The target was a bacterial tetratricopeptide repeat protein.

Target sequence: MIKTDPENALFHYMLGLEYLKAEHSGKAVEPLRESIRIKPDYSAAYRELGKALEKEEQTSEAIEIYEKGIDVAEEQGDLQTAKEMRVFVKRLHKK

Starting antibody Fv, numbered sequentially along each chain: VH: EVQLVQSGPELKKPGASVKVSCKASGYTYKYYRVNWVRQAPGQGLEWMGWIRTHRGKPTYADDFKGRFVFSLDTSVSTAYLQISSLKAEDTAVYYCERLIVYSNWGQGTLVTVSS VL: DIQVTQSPSSLSASVGDRVTITCITSTDINFEINWYQQKPGKVPKLLISGNDDLEPGVPSRFSGSGSGTDFTLTISSLQPEDVATYYCLQFGVGSSTFGQGTKVEIK

Folding the sequences together gives this model.
Amino acid sequence: MIKTDPENALFHYMLGLEYLKAEHSGKAVEPLRESIRIKPDYSAAYRELGKALEKEEQTSEAIEIYEKGIDVAEEQGDLQTAKEMRVFVKRLHKK
Amino acid sequence: EVQLVQSGPELKKPGASVKVSCKASGYTYKYYRVNWVRQAPGQGLEWMGWIRTHRGKPTYADDFKGRFVFSLDTSVSTAYLQISSLKAEDTAVYYCERLIVYSNWGQGTLVTVSS
Amino acid sequence: DIQVTQSPSSLSASVGDRVTITCITSTDINFEINWYQQKPGKVPKLLISGNDDLEPGVPSRFSGSGSGTDFTLTISSLQPEDVATYYCLQFGVGSSTFGQGTKVEIK
Repeated sequence: MIKTDPENALFHYMLGLEYLKAEHSGKAVEPLRESIRIKPDYSAAYRELGKALEKEEQTSEAIEIYEKGIDVAEEQGDLQTAKEMRVFVKRLHKK
Repeated sequence: EVQLVQSGPELKKPGASVKVSCKASGYTYKYYRVNWVRQAPGQGLEWMGWIRTHRGKPTYADDFKGRFVFSLDTSVSTAYLQISSLKAEDTAVYYCERLIVYSNWGQGTLVTVSS
Repeated sequence: DIQVTQSPSSLSASVGDRVTITCITSTDINFEINWYQQKPGKVPKLLISGNDDLEPGVPSRFSGSGSGTDFTLTISSLQPEDVATYYCLQFGVGSSTFGQGTKVEIK
């Protein structure tokens, strides 16, 4: 099911996502950063990292990660993920 | 605080070249595009294109494919616009802009091309 | 490239008047519109991002609306400090395009 290859971006993404589902947002941050390091064009990983940072009250970093994620998602043609992150950035900017 | 600081005004003769710089600070440079925008005297804003800072990959608007070159020095968070074979109609203020959702502008660089 | 038609090219109105500026895009492909204000001799300033999201510090008399291909900037009660040229910017995947601008003056 989950590969044990530490260079597998999907493995790290899924680990981060499981931490988020378990309400352990602080623990999700590093796996999601690692997913992005391995696969810099992995749009979904930016979205989930932004959510983790948001929950950790690191709003400035979350905004930057979401904006990077928008750029990545648009370049990859993943317009749905880009639209989601645009909404998130607008919400955070109002705070 | 996000800042984009551009190089000073330039006075050039036709046929020369110019290189405008745009130094960024206050944000994670590799995460953002840098847009270039031109405004000739008395005219509106024209989008020239952008460069992605993580790859150094430029995209040019149709009217700016040719003599206009975007480049980067990421070690100092600086974008460059180089214009070769300058013509009188290149006289304009050139702006850099950080834009994904929200925008931040450089102060503009006046390039004057006159004989 | 996406075509953007901004109207009117200029307008003159009295203090307190409602002012409406329109941008129409040639296609509806998940594009968002930013609105910029540029006063003479100044750099452009973002007023509204993403069609309708007012930038911090921008007076609430400014508003944006629209969807699809038709977008509007409204100044509900024009003030002397609103004399400027206003631009819409469509931006999306691969390209961006400014409208030609609307010069707003006081009668």

All structures and outcomes here were computed rather than measured, so every effect on binding is a prediction.

## Heavy-chain H54->R with light-chain F91->Q

The first variant combined heavy-chain H54->R in CDR-H2 with light-chain F91->Q in CDR-L3. The histidine had only grazed target K68, D71 and E75, and the phenylalanine had no stable contact. This variant was a better predicted binder and became the incumbent.

Heavy-chain R54 formed salt bridges with target D71 and E75 and lay against K68 and V72, while light-chain Q91 merely brushed target E74 and L79. Heavy-chain K30 also gained a salt bridge to target E64, although heavy-chain I100 lost a backbone hydrogen bond to target R86. A long, positive side chain plausibly suited this acidic helix, but the gain could not be assigned to either change alone.

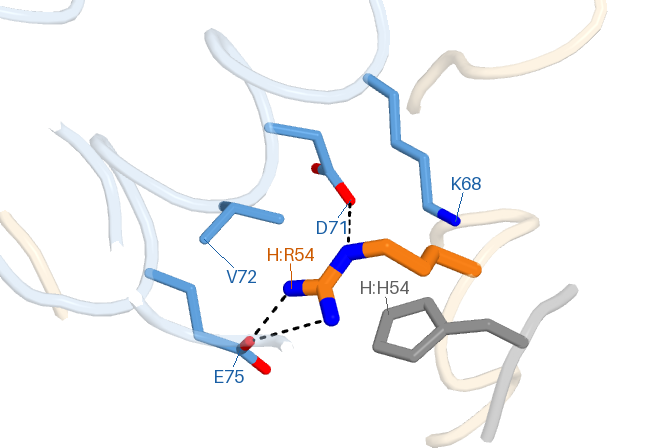
Heavy-chain H54->R with target K68, D71, V72 and E75, showing the old side chain in gray, the new one in orange and target residues in blue. In every panel, a dashed line is a polar contact in that particular model; the description keeps to bonds found in a majority of the models.

## Heavy-chain I100->K

In CDR-H3, heavy-chain I100->K replaced an isoleucine that rested against target I70 and D71. The change was predicted to destabilize the complex and was not kept.

The lysine contacted target E67 and I70 and hydrogen-bonded to the E67 backbone, but formed no salt bridge, and heavy-chain R52 lost its bridge to target E75. Placing an unpaired charge beside the hydrophobic I70 probably cost more than the hydrogen bond returned.

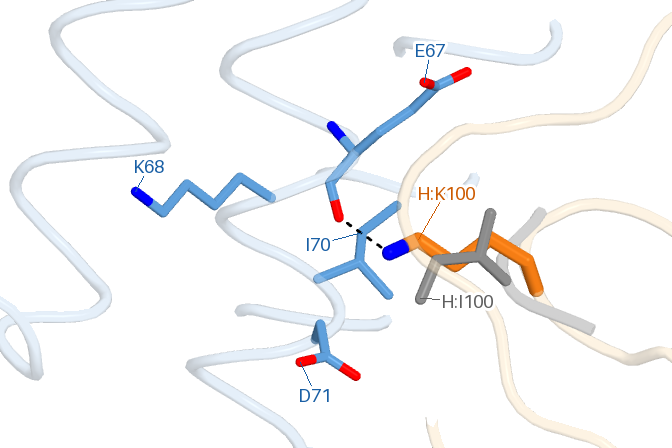
Heavy-chain I100->K with target E67, K68, I70 and D71.

## Heavy-chain Y31->R

Heavy-chain Y31->R altered a CDR-H1 tyrosine that lay along target E64 and K68. The variant was predicted to bind more weakly than the incumbent and was discarded.

The arginine still touched target K68 and formed a salt bridge with D71, but it left E64, and heavy-chain R54 lost its packing against target K68 and V72. The new arginine may have competed with R54 for an aspartate that already had partners, while giving up the broad surface of the aromatic ring.

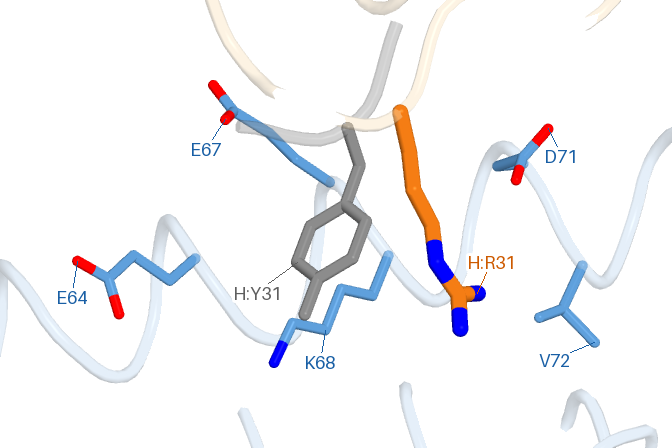
Heavy-chain Y31->R with target E64, E67, K68, D71 and V72.

## Light-chain G50->L

Light-chain G50->L added a side chain in CDR-L2, where the glycine backbone hydrogen-bonded to target K83. The result was a poorer predicted binder, so the glycine stayed.

The leucine pressed against target K83 and R86, but the hydrogen bond disappeared, as did the salt bridges from light-chain D52 to target K83 and from heavy-chain R52 to target E75. Light-chain D53 gained a bridge to target K90. The added bulk likely displaced K83 from its polar partners.

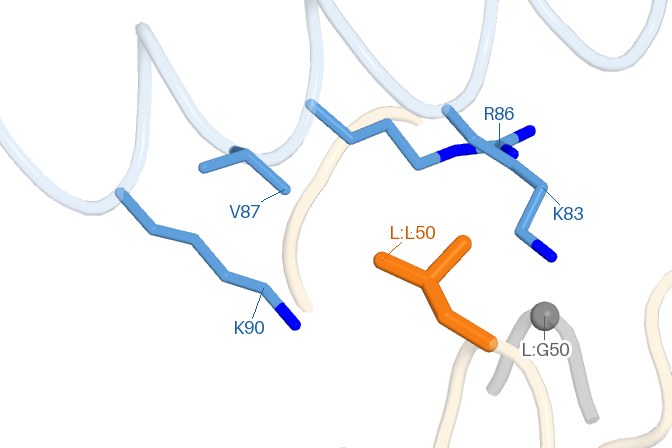
Light-chain G50->L with target K83, R86, V87 and K90.

## Heavy-chain R52->S

The CDR-H2 change heavy-chain R52->S exchanged an arginine that made salt bridges with target D71 and E75. Weaker binding was predicted, and the incumbent stood.

The serine managed only a hydrogen bond to target D71. Short and neutral, it presumably could neither span the acidic pair nor offset its charge. The bridge from light-chain D53 to target K90 appeared again, evidently without making up the loss.

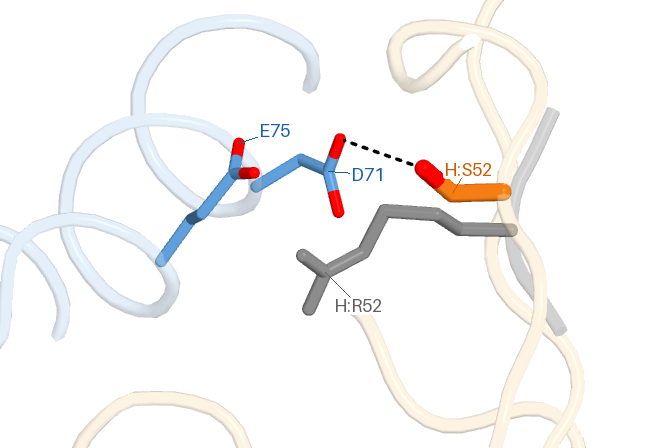
Heavy-chain R52->S with target D71 and E75.

## Heavy-chain V101->M

Heavy-chain V101->M changed the CDR-H3 valine that sat against target V89 and K90. This variant was a far poorer predicted binder and was rejected.

The methionine touched the same residues, so the contacts did not explain the large loss. One possibility was that the longer, more flexible side chain fitted badly in the limited space between the loop and the target helix.

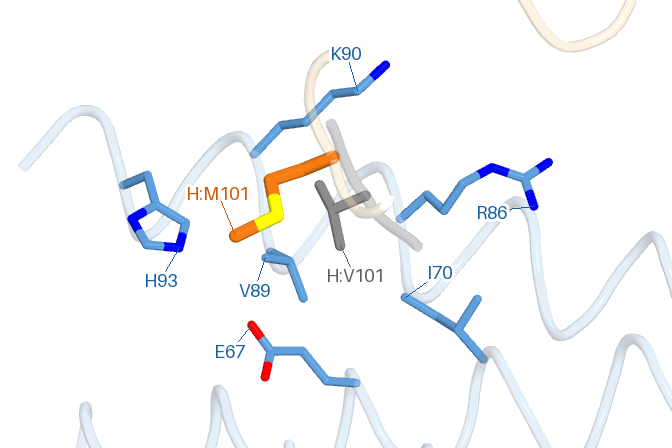
Heavy-chain V101->M with target E67, I70, R86, V89, K90 and H93.

## Heavy-chain R52->K

Heavy-chain R52->K returned to the arginine paired with target D71 and E75. Predicted binding was essentially unchanged, and the incumbent kept its arginine.

The lysine preserved both salt bridges and also lay against target D71, while light-chain V93 came into contact with target E75. Together with the serine result, this suggested that the position needed a positive charge on a long side chain, with no particular requirement for a guanidinium group.

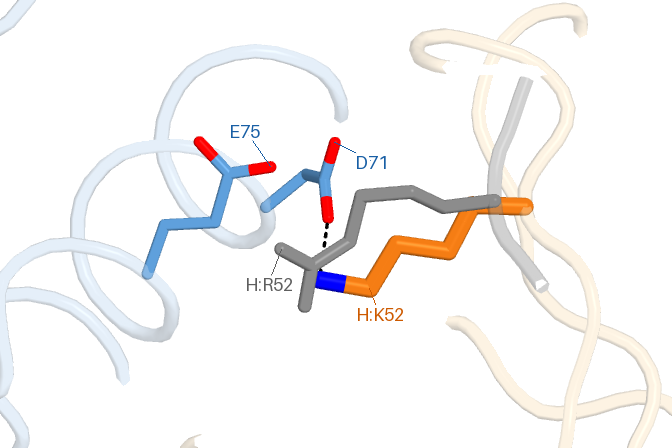
Heavy-chain R52->K with target D71 and E75.

## Heavy-chain Y102->D

Heavy-chain Y102->D replaced a CDR-H3 tyrosine that leaned on target K90 and H93 and hydrogen-bonded to the histidine. The complex was predicted to be destabilized, and the change was dropped.

The aspartate retained a hydrogen bond to target H93 but lost the packing against both residues, and it formed no salt bridge with K90. The tyrosine's value therefore seemed to lie largely in the surface its ring covered.

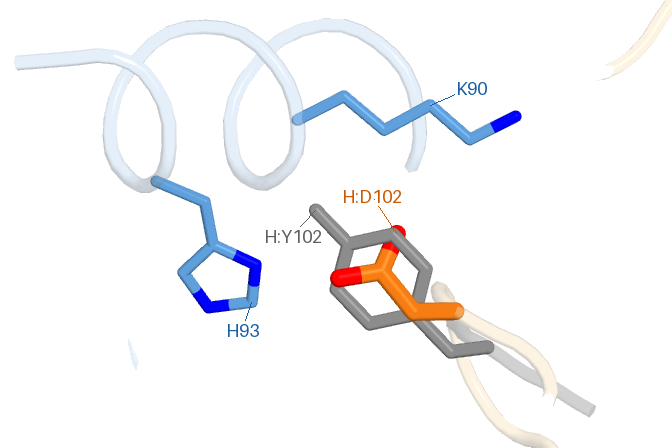
Heavy-chain Y102->D with target K90 and H93.

## Heavy-chain V101->A

Heavy-chain V101->A shortened the valine next to target V89 and K90. The variant was predicted to bind about as tightly as the incumbent and did not replace it.

The alanine contacted target R86 and V89. Heavy-chain Y31 and R33 gained interactions with target D71, whereas CDR-H1 lost contacts with target E64 and E67. These shifts may have balanced out. Given the methionine result, the site appeared to accept a smaller side chain much more readily than a longer one.

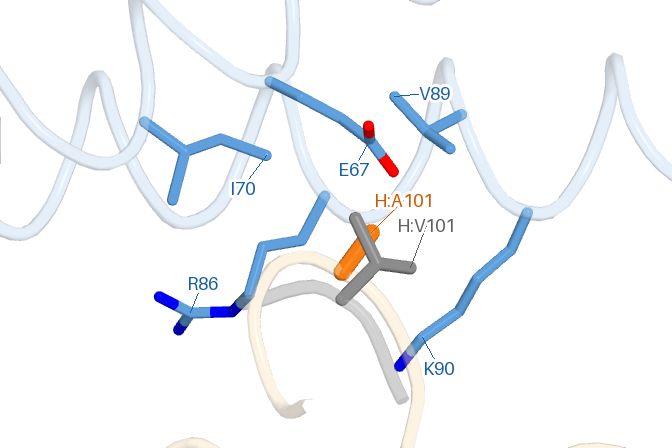
Heavy-chain V101->A with target E67, I70, R86, V89 and K90.

## Heavy-chain Y29->S

In CDR-H1, heavy-chain Y29->S removed a ring that rested on target E67. The change was predicted to stabilize the complex, and this variant became the incumbent.

The serine hydrogen-bonded to target E67, with no other contacts gained or lost. A small hydroxyl-bearing side chain was probably a better neighbour for the carboxylate than a bulky ring, which could shield it from water without satisfying it.

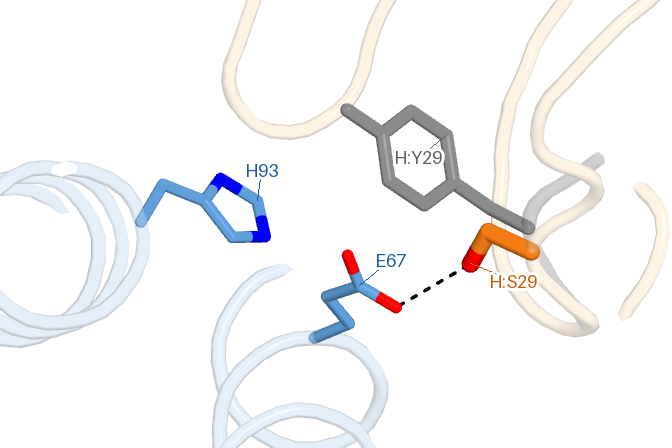
Heavy-chain Y29->S with target E67 and H93.

## Heavy-chain I100->L with light-chain V93->S

The next variant paired heavy-chain I100->L with light-chain V93->S in CDR-L3. The isoleucine had contacted target E67, I70 and D71, and the valine had touched target E75. Predicted binding hardly differed, so neither change was carried forward.

The leucine reproduced the isoleucine's contacts, as might be expected of an isomer, while the serine only skimmed target E74, E75 and G77. Heavy-chain Y31 lost contact with target E64. Both changes seemed tolerated, although opposing effects could not be excluded.

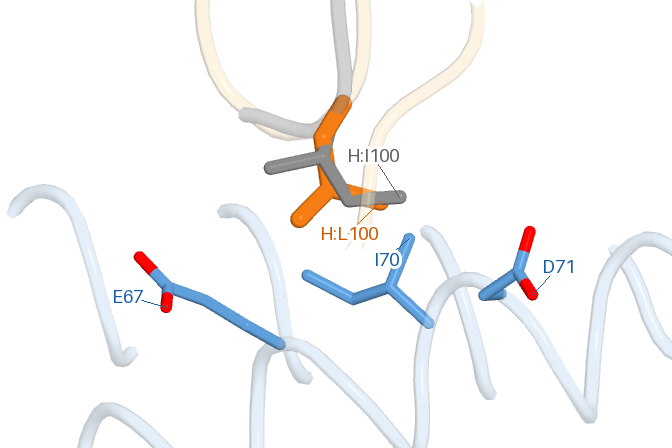
Heavy-chain I100->L with target E67, I70 and D71.

## Heavy-chain Y31->N

Heavy-chain Y31->N revisited the tyrosine, which now spanned target E64, E67 and K68. This variant was predicted to bind more weakly and was set aside.

The asparagine reached target E67 and K68 but not E64. The salt bridge from heavy-chain K30 to target E64 and the hydrogen bond from heavy-chain Y102 to target H93 also vanished, although heavy-chain R33 gained a bridge to target D71. Since both arginine and asparagine had fallen short here, the ring's broad coverage of the helix probably mattered.

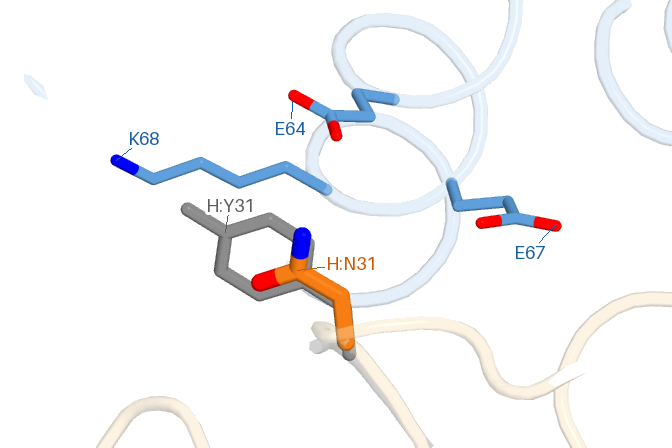
Heavy-chain Y31->N with target E64, E67 and K68.

## Heavy-chain R55->T

Heavy-chain R55->T replaced a CDR-H2 arginine that lay against target E75 and formed a salt bridge with it. The variant was predicted to bind more tightly and took over as the incumbent.

The threonine made no lasting contact with the target. However, heavy-chain R52 traded its packing against target D71 for packing against E75 and a hydrogen bond to the D71 backbone, and light-chain V93 met target G77. With heavy-chain R52 and R54 already engaging E75, R55 may have been redundant, and its removal may have eased crowding and repulsion within the loop.

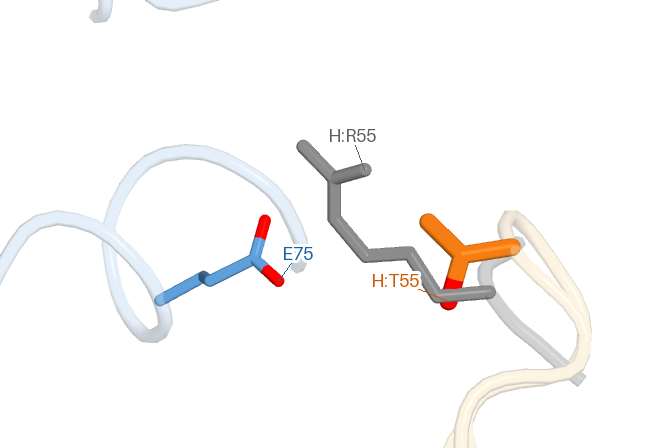
Heavy-chain R55->T with target E75.

## Light-chain F31->H with light-chain Q91->F

Light-chain F31->H in CDR-L1 was combined with light-chain Q91->F, a return to the starting residue. F31 had been in marginal contact with target L79, and Q91 with target E74. The pair yielded a poorer predicted binder and was not retained.

The histidine had no consistent contact, the restored phenylalanine only grazed target L79, and light-chain V93 lost its contact with target G77. Such small differences did not clearly explain the loss or show which change caused it.

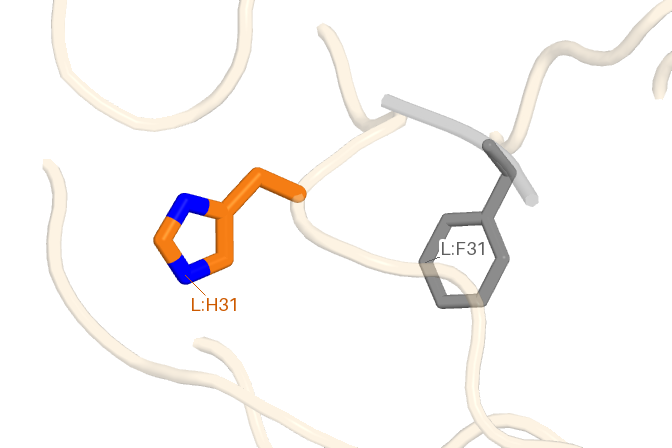
Light-chain F31->H, with the earlier binder superimposed on the new pose and no target residue near enough to be drawn.

## Heavy-chain I100->G with light-chain F31->H

Heavy-chain I100->G removed the side chain touching target E67, I70 and D71, while light-chain F31->H again replaced the ring at the edge of target L79. Predicted binding stayed about level, and the incumbent was kept.

The glycine only brushed target R86, and the histidine remained marginal to L79. Heavy-chain Y31 lost contact with target E64, and light-chain E32 with target L79. Unless the histidine compensated, the isoleucine's packing was more dispensable than it looked. The tolerance of histidine here also hinted, without proof, that light-chain Q91->F had caused the preceding loss.

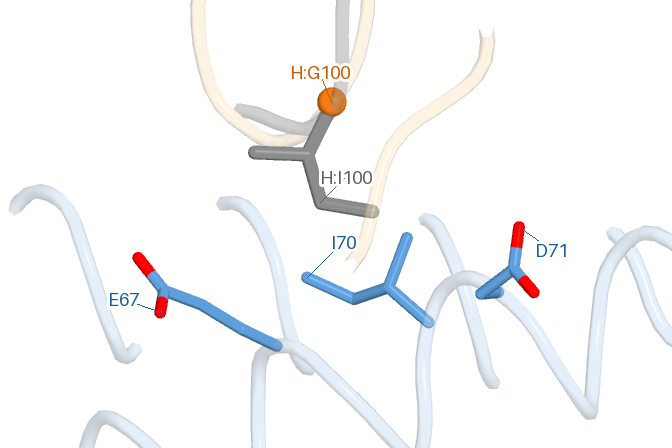
Heavy-chain I100->G with target E67, I70 and D71.

## What the predictions favored

The best design overall carried heavy-chain Y29->S, H54->R and R55->T together with light-chain F91->Q. It was a far better predicted binder than the starting antibody, and its interface was modelled with confidence.

Final sequence: VH: EVQLVQSGPELKKPGASVKVSCKASGYTSKYYRVNWVRQAPGQGLEWMGWIRTRTGKPTYADDFKGRFVFSLDTSVSTAYLQISSLKAEDTAVYYCERLIVYSNWGQGTLVTVSS VL: DIQVTQSPSSLSASVGDRVTITCITSTDINFEINWYQQKPGKVPKLLISGNDDLEPGVPSRFSGSGSGTDFTLTISSLQPEDVATYYCLQQGVGSSTFGQGTKVEIK

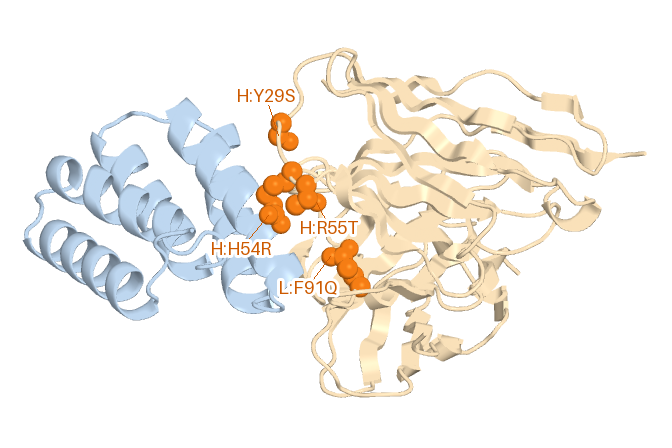
The whole final complex, with the target in pale blue, the binder in pale orange and side chains that differ from the start as orange spheres.

On the target's acidic face, the predictions favored long, positive side chains, each with room to reach a partner. Heavy-chain R52 and R54 engaged target D71 and E75, with lysine also acceptable at 52, while heavy-chain K30 and R33 paired with target E64 and E74. Heavy-chain position 29 did better with serine beside target E67, and position 55 with neutral threonine. Tyrosine was preferred at heavy-chain 31, over target E64, E67 and K68, and at 102, over target K90 and H93. Heavy-chain 101 suited a small hydrophobic residue against target V89, and 100 appeared to accept several uncharged residues.

The target's basic face was met by light-chain E32, D52 and E55, which paired with target R86, K83 and K90 respectively, although these pairings were never varied directly. Glycine was favored at light-chain 50, and glutamine more tentatively at 91.

The predictions argued against extra positive charge at heavy-chain 31, 55 or 100, loss of the charge at 52, removal of the rings at 31 or 102, and added bulk at light-chain 50 or, above all, heavy-chain 101.